Student: The target is an NTP pyrophosphohydrolase MazG-like domain-containing protein from Archaeoglobus.

Target sequence: MDYSQLAEKFIKEMYAKYMKRVNKPGNTPQPWYDFPREQLLSRLFEEIEELRGAVDKGDDENLKDELLDVANFCMYLWGKLTYLG

Starting antibody Fv: VH: EVQLQESGPSLVKPSQTLSLTCSVTGDSMLLAIWSWIRKFPGNKLEYMGYIILEEFPVYHPSLKSRISITRDTSKNQYYLQLNSVTTEDTATYYCARGNKGYWGQGTSVTVSS VL: DIVLTQSPATLSVTPGDSVSLSCRASQSVDDYLHWYQQKSHESPRLLIKYADKLVSGIPSRFSGSGSGTDFTLSINSVETEDFGMYFCQQRYALISTFGGGTKLEIK

In silico complex, binder last:
């Protein structure tokens, strides 16, 4: 599996995680638009704390799940800084 | 095991500055959210603000003009400074880590002449 | 500010009863809603995070449900140690807010 194949699989999982939090496109939050950067940063650190909890427990399934949340908030913050700010 | 302990004066006069210290043991402080929360007489809780890293404080809008939250990682401590206090600032003050289950014991502060 | 309204203000029960405590938000907070217990002279203790996730070490008689604006904390078969104050907290907004609390007391 090369870098491109791994990236495609990871992005697919990130999108699936995002969609679980939203029910409708019209009511779907768009964190890169809806939240100031400080709030996105606070959310990222909150997910890092959940990640640390999974590591401490040796819970690899939860660890993979928390990695997706961390990645999504990184992408939201990066997108905000790159295109909107 | 994470432990937090508040310290500072129990009595402050109106118009003075309230200064509190939170001492943290048992964890790395680098990647966490460090908060100050207070409980008024009558059991109302107010989230005063937090700091992420040493550079990113976020404050309750009603307190923004007179609050400061800072951190000293070399001492494993973070601080609350509240200027120009009034009797309405009488409360039990808590420090908390990550807004989730790690709270200090609280310190009672009375603002009175 | 996002206002969290807890009801009832006081709930009097006998040990062994099952109860539900309500928290309603003035706007959607998604699942960024947490529940705390605070007994007299103690610090708040986190019970439920993200609306329905039981915190490690909290008895399984506690459970949470809801999303958006309406949330419930349930205690199945209240024990004598469960009496005290219960608060909900939202972390959806930049600055968190708390509900006014529900006092769970012995009948």
């Amino acid at each position: 599996m090369d870098y491109s194949q791994l990236a495609e699989k990871f992005i697919k999982e990130m999108y699936a995680k995002y969609m679980k939090r939203v029910n409708k496109p019209g009511n779907t939050p768009q964190p890169w638009y809806d939240f100031p950067r400080e709030q996105l940063l606070s959310r990222l650190f909150e997910e890092i704390e959940e990640l640390r909890g999974a590591v401490d427990k040796g819970d690899d399934e939860n660890l993979k799940d928390e990695l997706l949340d961390v990645a999504n908030f990184c992408m939201y913050l990066w997108g905000k800084l790159t295109y909107l700010g | 095991e994470v432990q937090l302990q508040e310290s500072g004066p129990s009595l402050v006069k109106p118009s003075q500055t309230l200064s509190l210290t939170c001492s943290v043991t048992g964890d790395s402080m680098l990647l966490a959210i460090w908060s100050w929360i207070r409980k008024f007489p009558g059991n109302k809780l107010e989230y005063m603000g937090y700091i992420i890293l040493e550079e990113f404080p976020v404050y309750h809008p009603s307190l923004k003009s007179r609050i400061s939250i800072t951190r000293d990682t070399s001492k494993n401590q973070y601080y609350l400074q509240l200027n120009s206090v009034t009797t309405e600032d009488t409360a039990t003050y808590y420090c908390a880590r990550g807004n989730k289950g790690y709270w200090g014991q609280g310190t009672s502060v009375t603002v009175s002449s | 500010d996002i206002v969290l309204t807890q009801s009832p203000a006081t709930l009097s029960v006998t040990p062994g009863d099952s109860v539900s405590l309500s928290c309603r938000a003035s706007q959607s907070v998604d699942d960024y809603l947490h529940w705390y217990q605070q007994k007299s002279h103690e610090s708040p203790r986190l019970l439920i995070k993200y609306a329905d996730k039981l915190v490690s070490g909290i008895p399984s008689r506690f459970s949470g449900s809801g999303s958006g604006t309406d949330f419930t904390l349930s205690i199945n078969s209240v024990e004598t140690e469960d009496f005290g104050m219960y608060f909900c907290q939202q972390r959806y907004a930049l600055i968190s807010t708390f509900g006014g609390g529900t006092k769970l007391e012995i009948k």

Tutor: All the complex structures here, and the binding effects judged from them, are computed rather than measured.

Student: Numbering sequentially along the heavy chain (HC) and light chain (LC), what happens with HC L53D plus LC Y32Q?

Tutor: Predicted binding is weaker. In the starting design, our parent, HC Leu53 in CDR-H2 rests against target Phe45, and LC Tyr32 in CDR-L1 lies against target Arg43. The candidate has no reliably placed complex. A charge beside a phenyl ring could be costly, as could losing the tyrosine's flat surface, but the two effects cannot be separated.

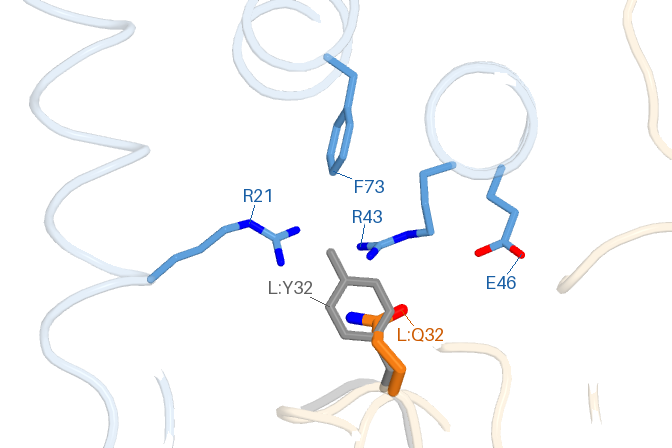
LC Y32Q, with the old side chain in gray, the new one in orange, and target Arg21, Arg43, Glu46 and Phe73 in blue. Here and below, any dashes link polar atoms that lie close in one sampled model; the discussion ignores those that don't recur across predictions.

Student: What about LC Y50F?

Tutor: The predicted effect is negative. The parent's CDR-L2 tyrosine sits against target Glu50, and with phenylalanine the model finds no dependable binding arrangement. Only the hydroxyl is removed, so a ring here may need that polar tip to suit its acidic neighbour.

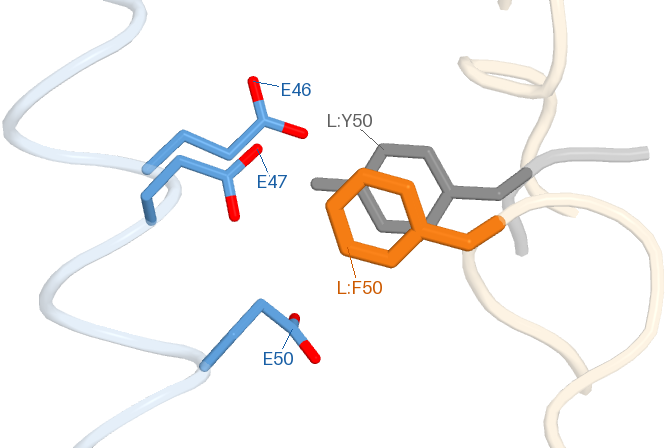
LC Y50F with target Glu46, Glu47 and Glu50.

Student: And HC Y50I, on the other chain?

Tutor: Predicted binding is about the same, so the parent stays. This CDR-H2 tyrosine touches and hydrogen-bonds to target Ser42. Isoleucine makes no lasting contact, and HC Ile52 also loses its hold on target Leu41. Those interactions seem dispensable in this parent.

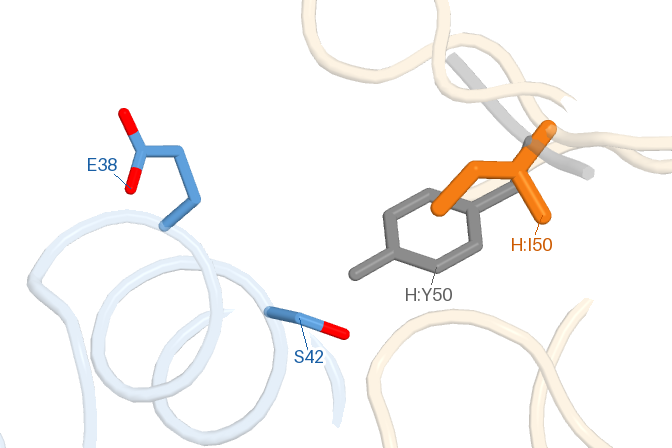
HC Y50I with target Glu38 and Ser42.

Student: How do HC I52L and HC N99L fare together?

Tutor: The predicted effect is neutral, and neither is kept. Leucine at HC 52 in CDR-H2 meets target Leu41 and Phe45, just as isoleucine does. In CDR-H3, HC Asn99 has no consistent partner, and its replacement only grazes target Glu46 and Glu50, offering no polar side chain to either. A new contact between LC framework Ser67 and target Lys24 brings no evident net benefit.

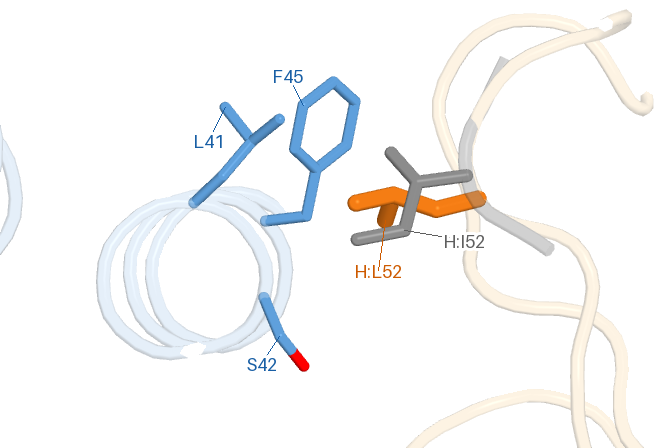
HC I52L with target Leu41, Ser42 and Phe45.

Student: What does LC Y32W do?

Tutor: It is predicted to weaken binding. Tyrosine lies against target Arg43, whereas the tryptophan candidate cannot be placed with confidence. Being aromatic is apparently not enough, and the larger ring may fit poorly in that space.

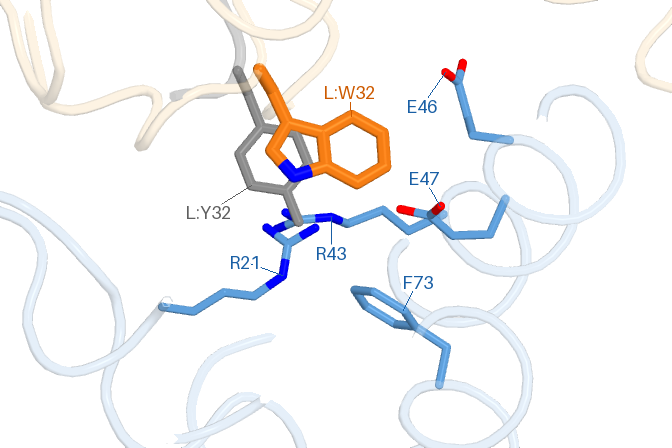
LC Y32W with target Arg21, Arg43, Glu46, Glu47 and Phe73.

Student: Suppose the change is HC F56S.

Tutor: Predicted binding hardly moves, and the parent remains. The CDR-H2 phenylalanine leans on target Leu41, while serine makes no stable contact. That suggests this hydrophobic pairing contributes little.

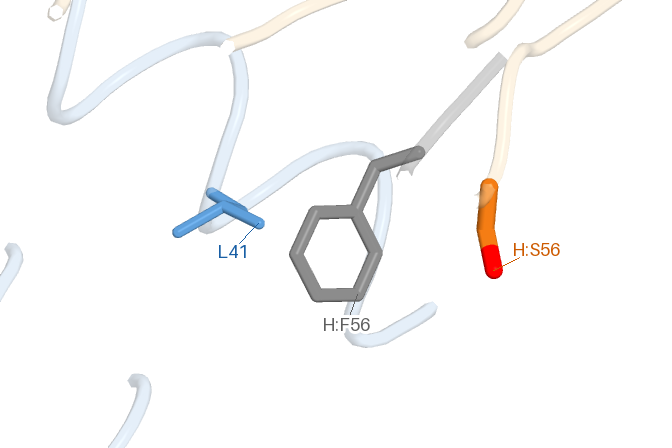
HC F56S with target Leu41.

Student: What comes of HC L53V?

Tutor: By the model, it is about as likely to bind as the parent, and it is not adopted. The shorter valine gives up leucine's contact with target Phe45. Packing also lapses between HC Ile33 and target Glu46, and between HC Tyr50 and target Ser42, without a clear penalty.

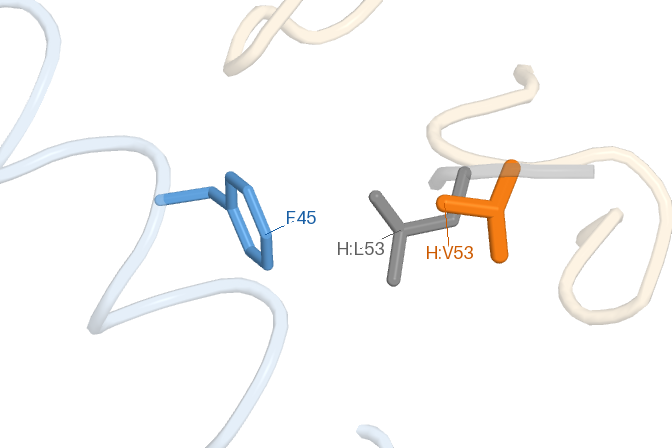
HC L53V with target Phe45.

Student: And HC L53I?

Tutor: Again the predicted effect is neutral, so leucine stays. Isoleucine also loses touch with target Phe45, while LC Ser28 gains a contact with target Gly26. Since both hydrophobic replacements are tolerated, the earlier paired candidate with aspartate probably suffers from its charge or from LC Y32Q, more than from lost leucine packing.

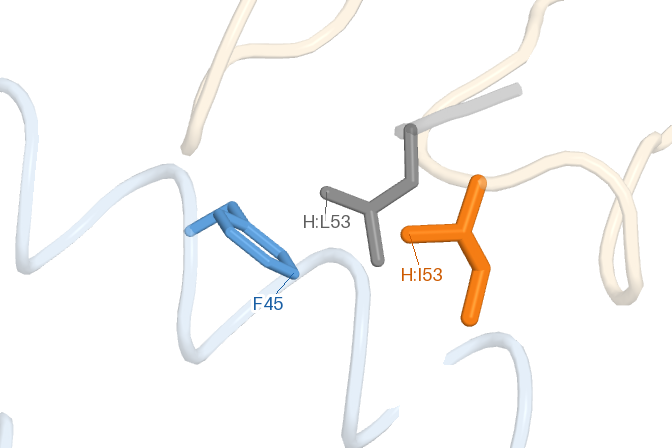
HC L53I with target Phe45.

Student: How does HC D27W compare with the parent?

Tutor: It is less likely to bind, by the model. HC Asp27 in CDR-H1 forms a salt bridge with target Arg52. Tryptophan removes the negative charge and adds bulk, either of which could be responsible, though the resulting complex is too uncertain to interpret.

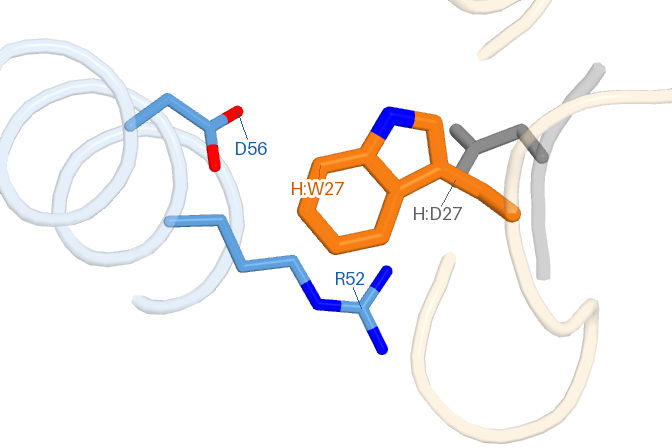
HC D27W with target Arg52 and Asp56.

Student: What is the effect of LC Y50M?

Tutor: Predicted binding is essentially unchanged, and tyrosine is retained. Methionine gives up the contact with target Glu50 and merely brushes target Arg21. The hydroxyl therefore cannot be essential, despite the phenylalanine result. Perhaps a flexible chain adapts to these charged surroundings more easily than a rigid, nonpolar ring.

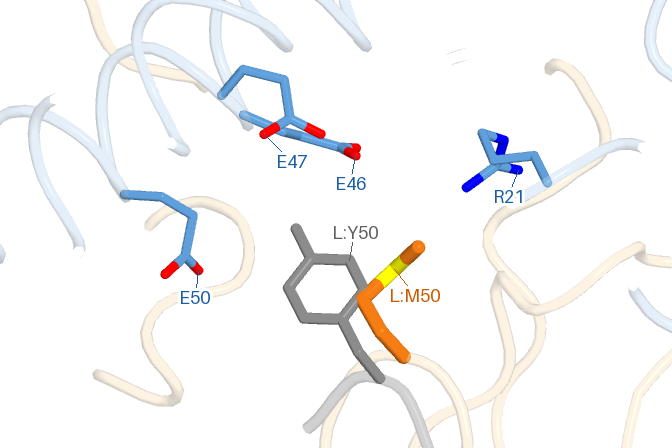
LC Y50M with target Arg21, Glu46, Glu47 and Glu50.

Student: What about HC A32D combined with HC K100Q?

Tutor: The pair is predicted to weaken binding. In the parent, HC Ala32 in CDR-H1 lightly touches target Phe45 and Glu49, and HC Lys100 in CDR-H3 just reaches target Glu50. The candidate yields no trustworthy arrangement. Both changes make the antibody more negative beside an acidic helix, so repulsion is plausible, but neither can be singled out.

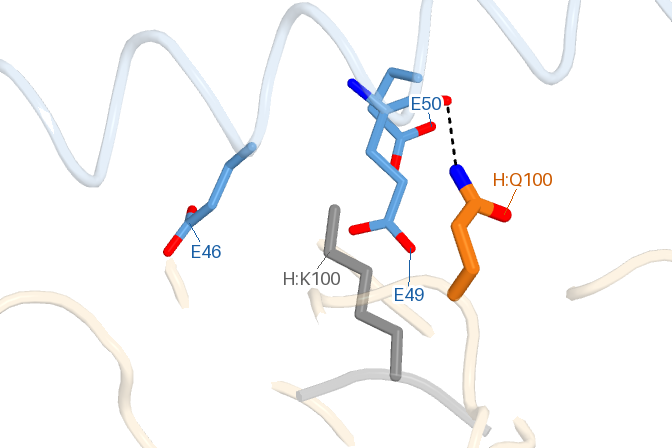
HC K100Q with target Glu46, Glu49 and Glu50.

Student: What does HC N99S do?

Tutor: Predicted binding is stronger, and this candidate becomes the parent. Where asparagine has no consistent partner, serine nestles against target Glu46 and makes both backbone and side-chain hydrogen bonds to target Glu49. A small hydrogen-bond donor seems to fit this acidic spot. The gain comes even though HC Ile52 loses target Leu41 and LC Arg91 ends up near the similarly charged target Arg43.

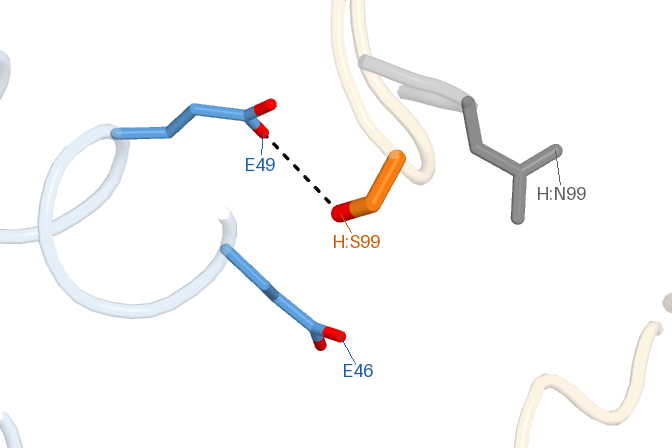
HC N99S with target Glu46 and Glu49.

Student: From that parent, how does HC I52F fare?

Tutor: The predicted effect is positive, and the change is carried forward. Isoleucine here touches target Ser42 and Phe45, while phenylalanine spans target Phe45 and Ile48, plausibly a better hydrophobic match. Nearby, HC Ser28 and HC Leu30 gain backbone hydrogen bonds to target Arg52, and HC Leu31 shifts from target Phe45 to Ile48. HC Tyr50 and HC Ser99 stop packing against target Ser42 and Glu46, respectively. The benefit may thus involve a wider resettling of the loops.

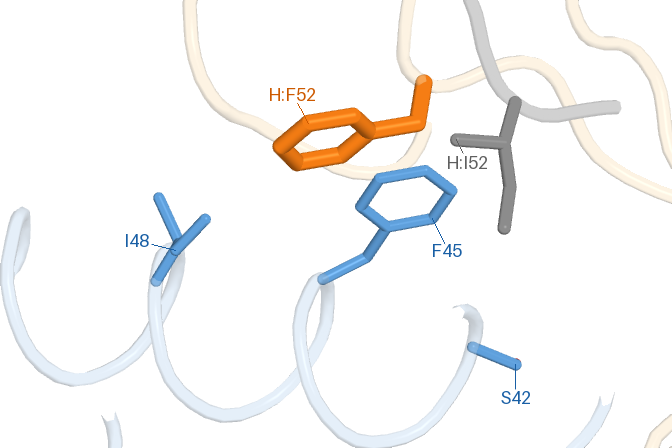
HC I52F with target Ser42, Phe45 and Ile48.

Student: And HC K100S?

Tutor: Predicted binding is far weaker, so the parent stands. In this parent, HC Lys100 forms a salt bridge with target Glu50. Serine is short and uncharged, and the model no longer settles on a convincing complex. Losing that bridge is a likely cause in this setting.

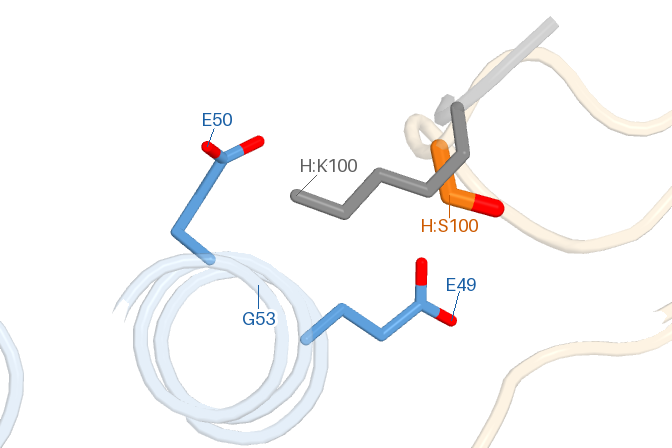
HC K100S with target Glu49, Glu50 and Gly53.

Student: What happens with LC Y92L?

Tutor: This candidate is more likely to bind, by the model, and takes over as the parent. At this CDR-L3 position, both tyrosine and leucine sit against target Phe35 and make a backbone hydrogen bond to target Gln39. Leucine is a reasonable partner for a phenyl ring, but the unchanged contacts do not explain the gain.

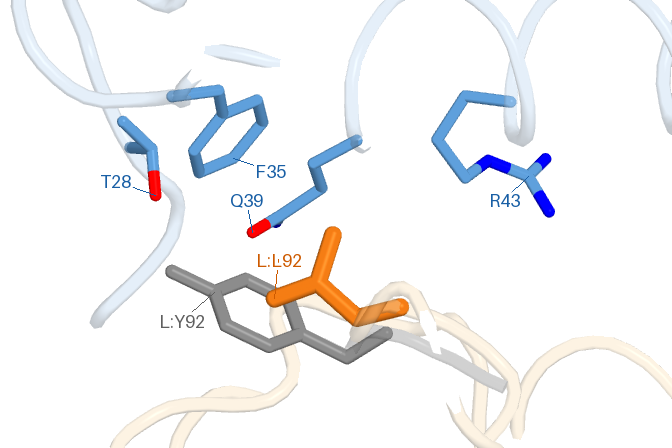
LC Y92L with target Thr28, Phe35, Gln39 and Arg43.

Student: How about HC K100S together with LC D31E?

Tutor: Together they are predicted to strengthen binding, and both are kept. HC Lys100 touches target Glu49 and bridges to target Glu50, whereas serine only skims the former. In CDR-L1, LC Asp31 forms salt bridges with target Arg21 and Lys24. The longer glutamate loses the lysine but keeps the bridge to target Arg21, lies against that residue and hydrogen-bonds to target Asn27. Elsewhere, LC Leu92 gains target Arg43, while HC Ser28 loses its bond to target Arg52 and LC Tyr32 loses contact with target Arg21.

Glutamate's reach may help offset the serine change, so damaging earlier. However, LC D31E never appears alone, and this parent also carries LC Y92L, so the credit cannot be assigned.

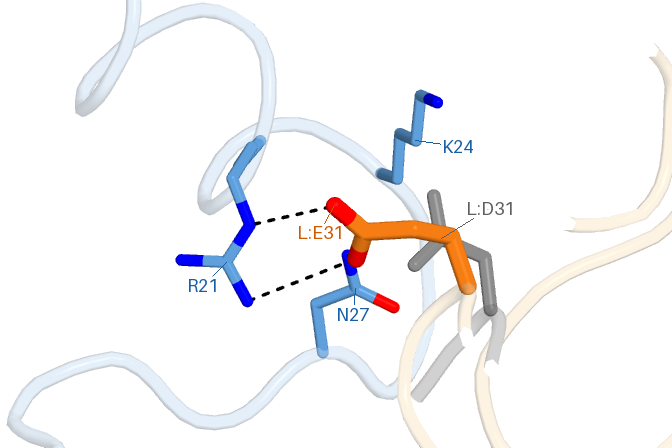
LC D31E with target Arg21, Lys24 and Asn27.

Student: Which design comes out best overall?

Tutor: That candidate, carrying HC I52F, HC N99S, HC K100S, LC D31E and LC Y92L. Its predicted binding is far stronger than the starting design's, and its interface is modelled with confidence.

Final sequence: VH: EVQLQESGPSLVKPSQTLSLTCSVTGDSMLLAIWSWIRKFPGNKLEYMGYIFLEEFPVYHPSLKSRISITRDTSKNQYYLQLNSVTTEDTATYYCARGSSGYWGQGTSVTVSS VL: DIVLTQSPATLSVTPGDSVSLSCRASQSVDEYLHWYQQKSHESPRLLIKYADKLVSGIPSRFSGSGSGTDFTLSINSVETEDFGMYFCQQRLALISTFGGGTKLEIK

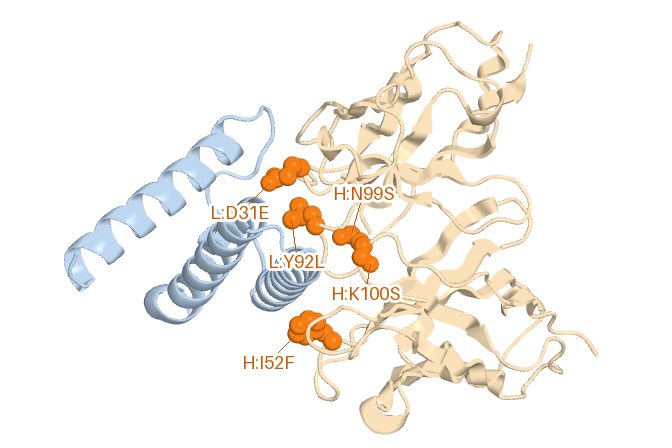
The whole final complex, with the target in pale blue, the antibody in pale orange and side chains that differ from the start as orange spheres.

Student: So what does this target want from a binder?

Tutor: The predictions favor hydrophobic cover for target Phe45 and Ile48, with phenylalanine at HC 52 alongside HC Leu31 and HC Ile33. They also favor leucine at LC 92 against target Phe35. HC 53 tolerates other branched hydrophobic residues, and HC 50 and HC 56 can each lose their ring in the starting design.

The acidic stretch of target Glu46, Glu49 and Glu50 takes positive charges and hydrogen-bond donors. In the final model, LC Arg91, HC Arg97 and LC Lys49 bridge to those residues in that order, although no candidate tests them. A small donor is favored at HC 99, where serine ends up bonded to target Glu50. The target's Arg52 and Arg21 take acidic partners: HC Asp27 for the former, and LC Asp30 with LC Glu31 for the latter. Tyrosine at LC 32 suits target Arg43.

The predictions argue against tryptophan at HC 27 or LC 32 and phenylalanine at LC 50. Less certainly, because the evidence comes from paired changes, they discourage added acids near target Phe45 and Glu49. They also call for care in removing HC Lys100, since serine there is strongly disfavored in one parent yet belongs to the best combination.